The target is a small hydrophilic protein from Actinoplanes, possibly a single domain of it.

Target sequence: MMIHRVGREPDVTRHDDDTAHRHRTSSTMHDTAAQLERTEALMHAAAERSPDPETKARQHALADRITAQAKAIDRRADDLDDA

Starting antibody Fv, numbered sequentially along each chain (H: marks heavy-chain residues, L: marks light-chain residues, and target residues have no prefix): VH: EVQLVESGGGLVQPGGSLRLSCAASGFTFSNFTMNWVRQAPGKGLEWVGEIFGRLFNYTTHYAESVKGRFTISRDDSKNSLYLQMNSLKTEDTAVYYCARLGSRPVRGKNNDYRADPWGQGTTVTVSS VL: DIVMTQTPLSLSVTPGQPASISCKSSQSLLVSSGRTYLNWVLQKPGQSPQRLIYEASNRDSGVPDRFSGSGSGTDFTLKISRVEAEDVGVYYCMQSLGPRTFGQGTKLEIK

Here is the predicted structure of the unmutated complex.
């Protein structure tokens, strides 16, 4: 088959647009993860001021779950950039 | 590029009021906690306060030295951060910086992973 | 408030020699997740501050590898293996666990 595709192969332009959308999406995801980590830090600080060991442990555990969520979001954003 | 630009500094008498602004660009402003930090002439850095992003209902926290006198606000539609300063004292004289103060590099446009942005600062002078 | 104490407050170093700055926090900055909420910030003469180190030991992008951070819990150190003229400025430790607080700063000069 020897078709010089007479018309356009706009795939190059579409790839650039798709790549740009992926980077905007991954950038927003990284930004969200960073905000979650800021909140996690404050929750750990508040937990240290808790008067009761059980409440303190529960608050630290909650903050750790937010850390896990932030890391998962970062990983998905990295995967999206690599696609 | 990620950028923060402060404005609104000037000369004011003790007991007066002043409002500072910080224009942000190059990142999703509504997601981020934003901070004000000040530096008195010849002195070190002093955190003034913060305002959380949209996901955390714009909660604010302040340094004890400014509680009740300063108010941090933001307008995400304008990518702008504000510091309303009331009942100003001579010890409030400083360069005021806005800063993101994130816990780690954030991937962004042009792969700029450097330290979170700080503005250039705006000078507030409280003097009789 | 978490109090951050730096030593020394001033440091004069011959170019090419090492430098070391200590920072102590009034409470542990290490949390159960294993994260440590300690940062090092440099303000060069006439410039805005910039972060050098995050989470106690990680260099920000573009920071030379002669800078290293270490420490645990409440005791932290910033080291410069070979000081250069461009390293002059004031170094601050900053905790980001609670409402942010800075150390007093350490002024680094070349002698």
């Amino acid at each position: 088959m020897m078709i010089h595709r007479v018309g356009r192969e706009p795939d190059v332009t579409r790839h650039d647009d798709d790549t740009a959308h992926r980077h905007r999406t991954s950038s927003t995801m990284h930004d969200t993860a960073a905000q979650l980590e800021r909140t996690e830090a404050l929750m750990h600080a508040a937990a240290e001021r808790s008067p009761d060991p059980e409440t303190k442990a529960r608050q630290h555990a909650l903050a750790d779950r937010i850390t896990a969520q932030a890391k998962a979001i970062d990983r998905r954003a990295d995967d999206l950039d690599d696609a | 590029e990620v950028q923060l630009v402060e404005s609104g500094g000037g000369l004011v008498q003790p007991g007066g009021s002043l409002r500072l602004s910080c224009a942000a660009s190059g990142f999703t402003f509504s997601n981020f906690t934003m901070n004000w930090v000040r530096q008195a002439p010849g002195k070190g850095l002093e955190w003034v306060g913060e305002i959380f992003g949209r996901l955390f209902n714009y909660t604010t926290h302040y340094a004890e030295s400014v509680k009740g006198r300063f108010t941090i606000s933001r307008d995400d539609s304008k990518n702008s951060l504000y510091l309303q300063m009331n009942s100003l004292k001579t010890e409030d004289t400083a360069v005021y910086y806005c800063a993101r103060l994130g816990s780690r590099p954030v991937r962004g446009k042009n792969n700029d992973y450097r330290a979170d942005p700080w503005g250039q600062g705006t000078t507030v002078t409280v003097s009789s | 408030d978490i109090v951050m104490t730096q030593t020394p407050l001033s440091l004069s170093v011959t170019p090419g020699q090492p430098a070391s700055i200590s920072c102590k926090s009034s409470q542990s900055l290490l949390v159960s997740s294993g994260r440590t909420y300690l940062n090092w910030v440099l303000q060069k003469p006439g410039q805005s501050p910039q972060r050098l180190i995050y989470e106690a030991s990680n260099r920000d992008s573009g920071v030379p590898d002669r800078f290293s951070g270490s420490g645990s819990g409440t005791d932290f150190t910033l080291k410069i293996s070979r000081v250069e003229a461009e390293d002059v400025g004031v170094y601050y430790c900053m905790q980001s666990l609670g409402p942010r607080t800075f150390g007093q700063g350490t002024k680094l000069e070349i002698k």

None of these binders has been made or assayed, and all structures and binding effects are computed predictions.

The first mutant puts H:F52L + H:R104S + H:R107Q + L:Q27G on the binder, and predicted binding falls relative to the starting design. Before the swaps, H:F52 in CDR-H2 rests against target L42. In CDR-H3, H:R104 forms salt bridges with target E37 and D74, while H:R107 lies against target H30 and pairs with D78. L:Q27 in CDR-L1 only grazes target E48. The mutant cannot be placed reliably on the target, so its new contacts are unknown. Serine and glutamine lack the positive charge that matches these acidic residues, which is a plausible cause of the decline, although no single swap can be blamed. The starting design is retained.

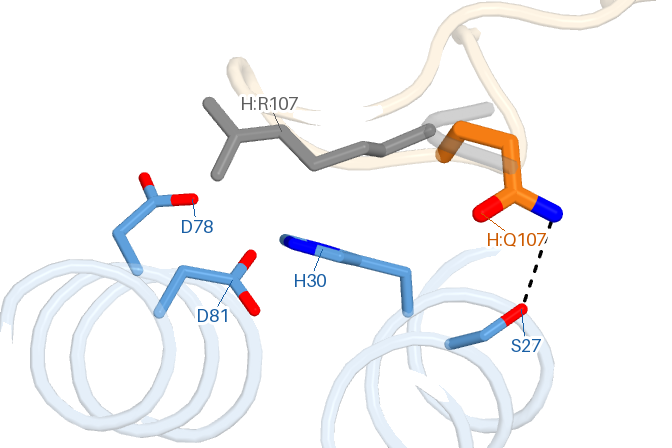
Close-up of H:R107Q with target S27, H30, D78 and D81, showing the old side chain in gray, the new one in orange and the target residues in blue. These views use one predicted model apiece and draw its polar contacts as dashes; only those that persist from model to model count as bonds in the text.

Once H:G53P + H:G108N + L:Y37F + L:L97I is in the sequence, affinity is expected to be lower than that of the starting design. Originally, L:Y37 in CDR-L1 hydrogen-bonds to target E40 and sits against A41, and L:L97 in CDR-L3 covers target A41 and A45. H:G53 in CDR-H2 just brushes target Q35, and H:G108 in CDR-H3 has no lasting contact. No dependable bound arrangement emerges for the mutant. Phenylalanine lacks the hydroxyl that bonds to E40, isoleucine branches closer to the backbone than leucine, and replacing glycines restricts the shapes a loop can take. Any of these effects could contribute, and none of the swaps is kept.

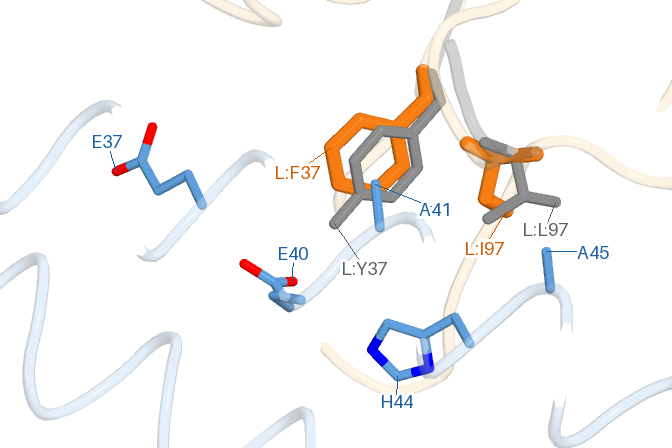
L:L97I and L:Y37F, overlaid on the earlier design's pose, with target E37, E40, A41, H44 and A45.

H:R114Y is predicted to impair binding relative to the starting design. This CDR-H3 arginine has no persistent contact with the target in the starting complex, and the position of the tyrosine mutant on the target is uncertain. The contacts therefore do not explain the loss, and H:R114 stays.

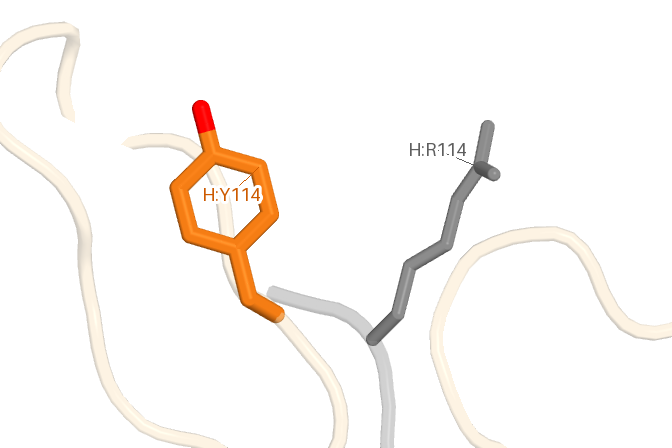
H:R114Y, overlaid on the earlier design's pose, with no target residue near enough to be drawn.

For H:F56L, modelled binding to the target is lower than for the starting design. The CDR-H2 phenylalanine lies across target Q35, L36 and T39, which are neighbours on a helical surface. The leucine mutant yields no trustworthy complex for comparison. Leucine is also hydrophobic, so the result suggests that this patch needs the breadth of a flat aromatic ring as well as nonpolar character. The swap is dropped.

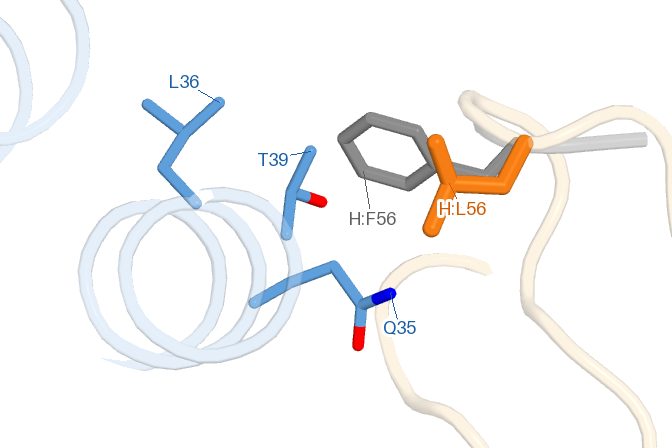
H:F56L with target Q35, L36 and T39.

Set against the starting design, the H:T33V + H:E50A + L:S32D + L:L97K mutant is predicted to bind more weakly. H:T33 in CDR-H1 originally hydrogen-bonds to target Q35 and leans on R38, and H:E50 in CDR-H2 forms a salt bridge with that same arginine. L:S32 in CDR-L1 hydrogen-bonds to target D64, and L:L97 covers A41 and A45. The mutant's binding geometry is unresolved, but its chemistry suggests several penalties. Alanine removes the countercharge to R38, aspartate brings a negative charge toward D64, and lysine puts a charge where a nonpolar side chain meets the target's alanines. The effects cannot be separated, and the whole set is discarded.

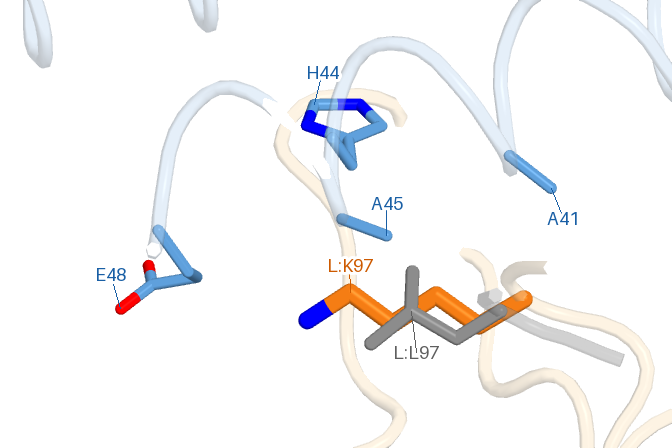
L:L97K, overlaid on the earlier design's pose, with target A41, H44, A45 and E48.

With L:Y37I on the binder, computed binding is down from the starting design. The tyrosine supplies both a hydrogen bond to target E40 and packing against A41, whereas the isoleucine mutant has no well-defined placement. A short, branched aliphatic side chain cannot make that hydrogen bond and probably fills the space of the ring poorly. The tyrosine is retained.

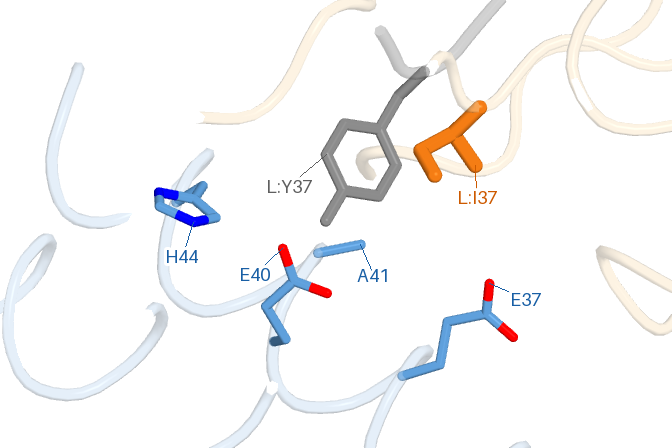
L:Y37I with target E37, E40, A41 and H44.

Once L:Y37F alone is in the sequence, predicted affinity is lower than that of the starting design. This mutant isolates a swap previously made in combination, and it removes only the hydroxyl. The ring that meets target A41 remains, but the group that donates a hydrogen bond to E40 is gone. Although the new contacts cannot be assigned, the comparison suggests that the hydroxyl matters and that an aromatic ring alone is insufficient. The starting design remains the best design so far.

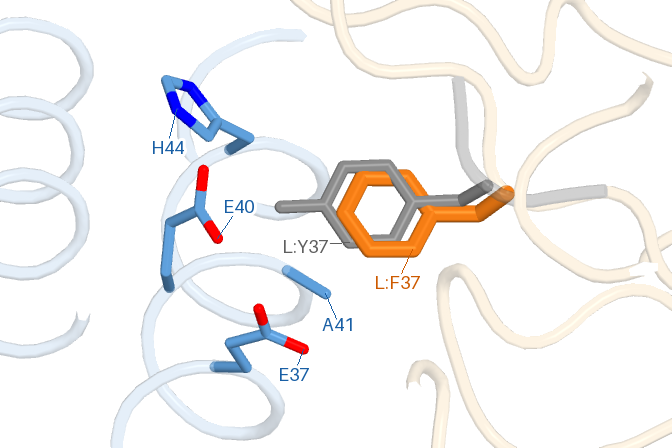
L:Y37F with target E37, E40, A41 and H44.

L:P99L is predicted to improve binding over the starting design. The CDR-L3 proline makes only glancing contact with target L42, and the leucine lightly touches both R38 and L42. Firmer contacts appear elsewhere, as H:L55 settles against target T32 and L:S33 against target T67. Because the leucine itself adds little contact, the benefit may be indirect: releasing the backbone constraint of proline could let the Fv sit differently on the target. L:P99L is carried forward in the best design so far.

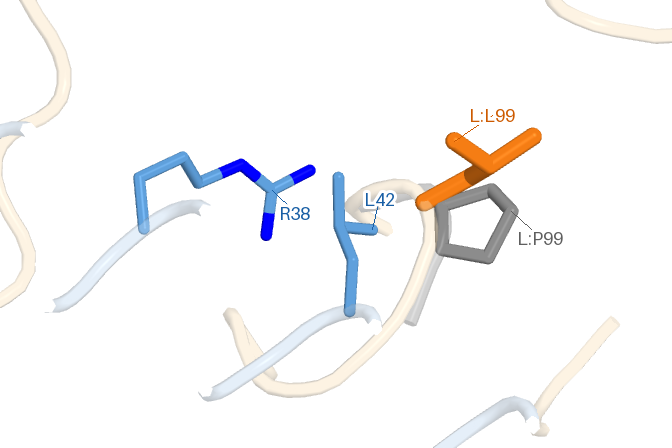
L:P99L with target R38 and L42.

For L:Y37T, predicted binding is much lower than for the best design so far. The tyrosine in that design still bonds to target E40 and rests on A41, while the threonine mutant cannot be positioned with confidence. Threonine has a hydroxyl, but holds it far closer to the backbone. Together with the isoleucine and phenylalanine results, this implies that the site needs a hydroxyl presented at the far end of a ring. The swap is not kept.

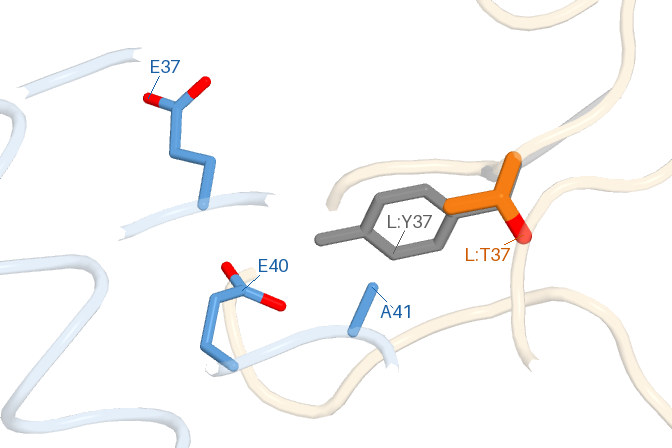
L:Y37T, overlaid on the earlier design's pose, with target E37, E40 and A41.

Compared with the best design so far, the H:F56T mutant is expected to bind more weakly. The phenylalanine at this stage lies against target Q35 and L36, and threonine trades that packing for a hydrogen bond to Q35. The hydrogen bond from H:N31 to target D31 also disappears, as does the contact between H:L55 and target T32. A new polar bond apparently does not repay the lost surface, which agrees with the leucine result in pointing to a need for a large ring. H:F56 stays.

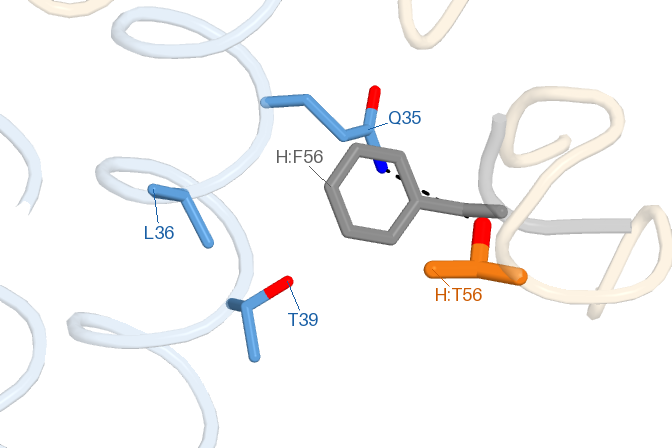
H:F56T with target Q35, L36 and T39.

With H:T33N on the binder, predicted binding is up on the best design so far. The CDR-H1 threonine hydrogen-bonds to target Q35, whereas the asparagine only skims Q35 and R38, so the local contacts do not account for the gain. Elsewhere, however, H:R114 acquires a salt bridge with target D31. The swap may permit a shift in the loops that brings these charges together. H:T33N joins L:P99L in the best design so far.

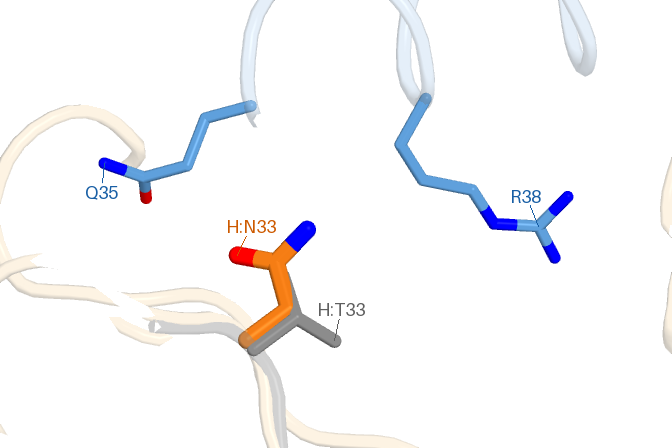
H:T33N with target Q35 and R38.

Once H:D112E is in the sequence, affinity is computed to be far lower than that of the best design so far. The CDR-H3 aspartate does not consistently touch the target, and the glutamate mutant gives no reliable binding geometry, leaving the result unexplained by contacts. The swap preserves charge and adds just a methylene group, so one possibility is that the shorter side chain helps to hold the loop in shape. The aspartate is retained.

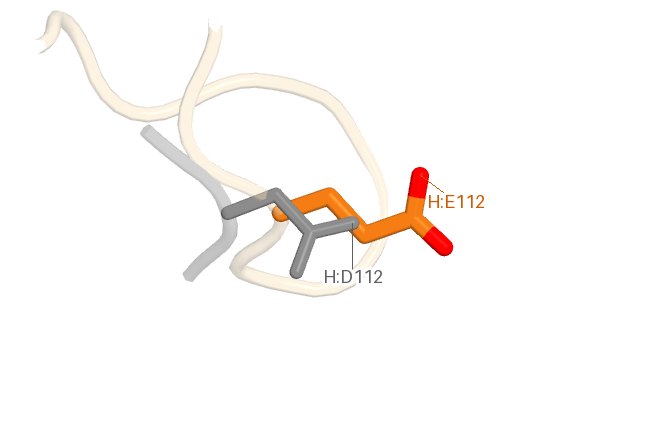
H:D112E, with no target residue near enough to be drawn.

H:R114Y, now made in the design carrying L:P99L and H:T33N, is predicted to impair binding severely. Here the arginine forms a salt bridge with target D31, and the tyrosine makes no sustained contact. Other CDR-H3 residues gain interactions: H:S103 hydrogen-bonds to target E37, H:R107 pairs with target D81, and H:N111 meets target H23. These evidently do not compensate. Losing the D31 bridge probably contributes, but the same swap is also unfavorable in the starting design, which lacks that bridge, so the arginine may have a structural role too. The swap is discarded.

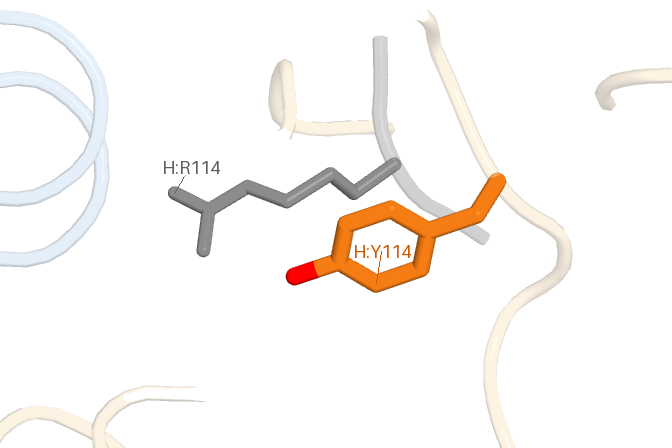
H:R114Y, with the earlier binder overlaid on the new pose and no target residue near enough to be drawn.

Against the best design so far, the H:G102P + H:S103L + L:V31Y + L:R35Y mutant is predicted to bind more tightly. In CDR-H3, neither glycine nor proline at H:102 keeps contact with the target, but H:L103 lies against target E37 where the serine has no stable partner. In CDR-L1, L:V31 reaches only target H44, while L:Y31 spans H44, E48 and H60. L:R35Y gives up a salt bridge to target E37 but keeps the packing there and extends it to E40, T67 and K71.

Elsewhere in this mutant, the backbone hydrogen bond of L:S33 moves from target D64 to K71, H:N111 meets target D81, and L:Y37 gains contact with E37. The larger side chains plausibly help by covering histidine rings and the aliphatic stems of charged residues, and proline may stiffen CDR-H3. No swap is tested alone, so the gain belongs to the set, and all four are carried forward.

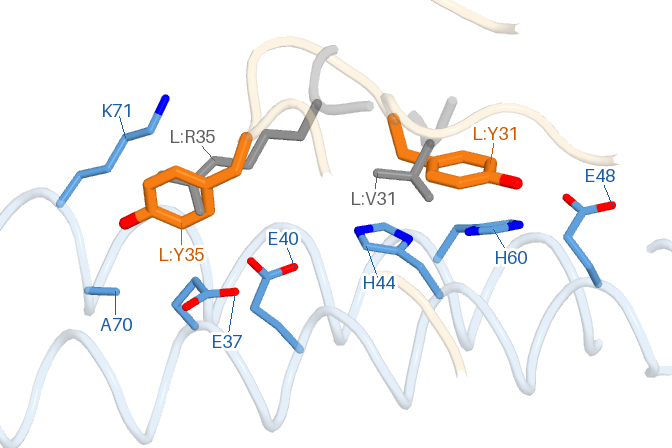
L:R35Y and L:V31Y with target E37, E40, H44, E48, H60, A70 and K71.

For H:G108T, modelled binding is lower than for the best design so far. The CDR-H3 glycine sits at the edge of contact with target S27, and the threonine finds no regular partner. In the light chain, L:Y35 gains a hydrogen bond to target E37, but L:Y31 loses its packing against E48 and L:Y37 loses its packing against E37. A branched residue may disfavor a loop shape that glycine allows, with effects that spread across the interface. The glycine is kept.

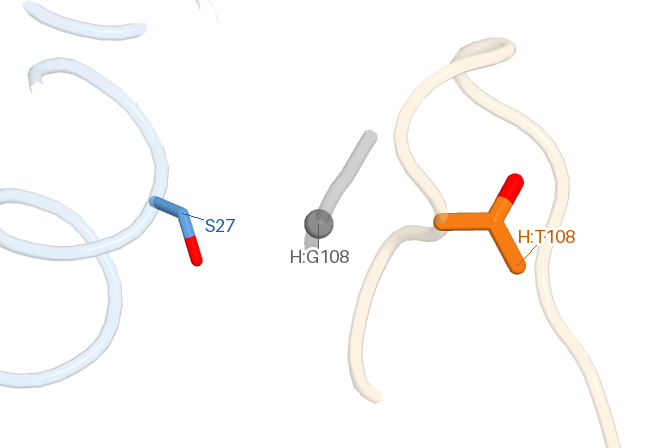
H:G108T with target S27.

The best design overall carries H:T33N + H:G102P + H:S103L + L:V31Y + L:R35Y + L:P99L. It is predicted to bind far better than the starting design, and its interface is modelled with moderate confidence.

Final sequence: VH: EVQLVESGGGLVQPGGSLRLSCAASGFTFSNFNMNWVRQAPGKGLEWVGEIFGRLFNYTTHYAESVKGRFTISRDDSKNSLYLQMNSLKTEDTAVYYCARLPLRPVRGKNNDYRADPWGQGTTVTVSS VL: DIVMTQTPLSLSVTPGQPASISCKSSQSLLYSSGYTYLNWVLQKPGQSPQRLIYEASNRDSGVPDRFSGSGSGTDFTLKISRVEAEDVGVYYCMQSLGLRTFGQGTKLEIK

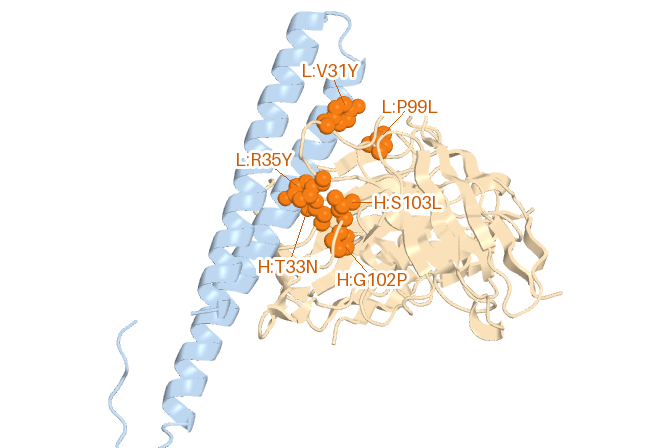
The whole final complex, with the target in pale blue, the binder in pale orange and the side chains that differ from the start as orange spheres.

The predictions favor a binder that meets this helical, largely acidic surface with well-placed charges and broad aromatic side chains. In the heavy chain, arginines at H:104, H:107 and H:114 pair with target D74, D78 and D31, respectively, and the acidic H:E50 pairs with target R38. Of these charged positions, only H:114 is tested on its own. A phenylalanine at H:56 is favored over leucine or threonine for covering target Q35 and L36, while H:F52 covers R38 and L42.

In the light chain, the clearest preference is for tyrosine at L:37, with its ring against target E37 and A41 and its hydroxyl bonded to E40. A small neutral hydrogen-bond donor at L:32 fits target D64, and a nonpolar side chain at L:97 fits A41 and A45, though both are varied only in combination. Tyrosines at L:31 and L:35, proline at H:102 and leucine at H:103 are favored as a group. Leucine at L:99 and asparagine at H:33 each improve predicted binding while making little direct contact.

The predictions argue against shrinking H:F56, removing either the ring or the hydroxyl of L:Y37, replacing H:R114 with tyrosine, and combinations that strip the countercharges to target R38, D74 and D78. They also favor keeping H:G108 and H:D112, where a swap can weaken modelled binding even though the residue scarcely meets the target.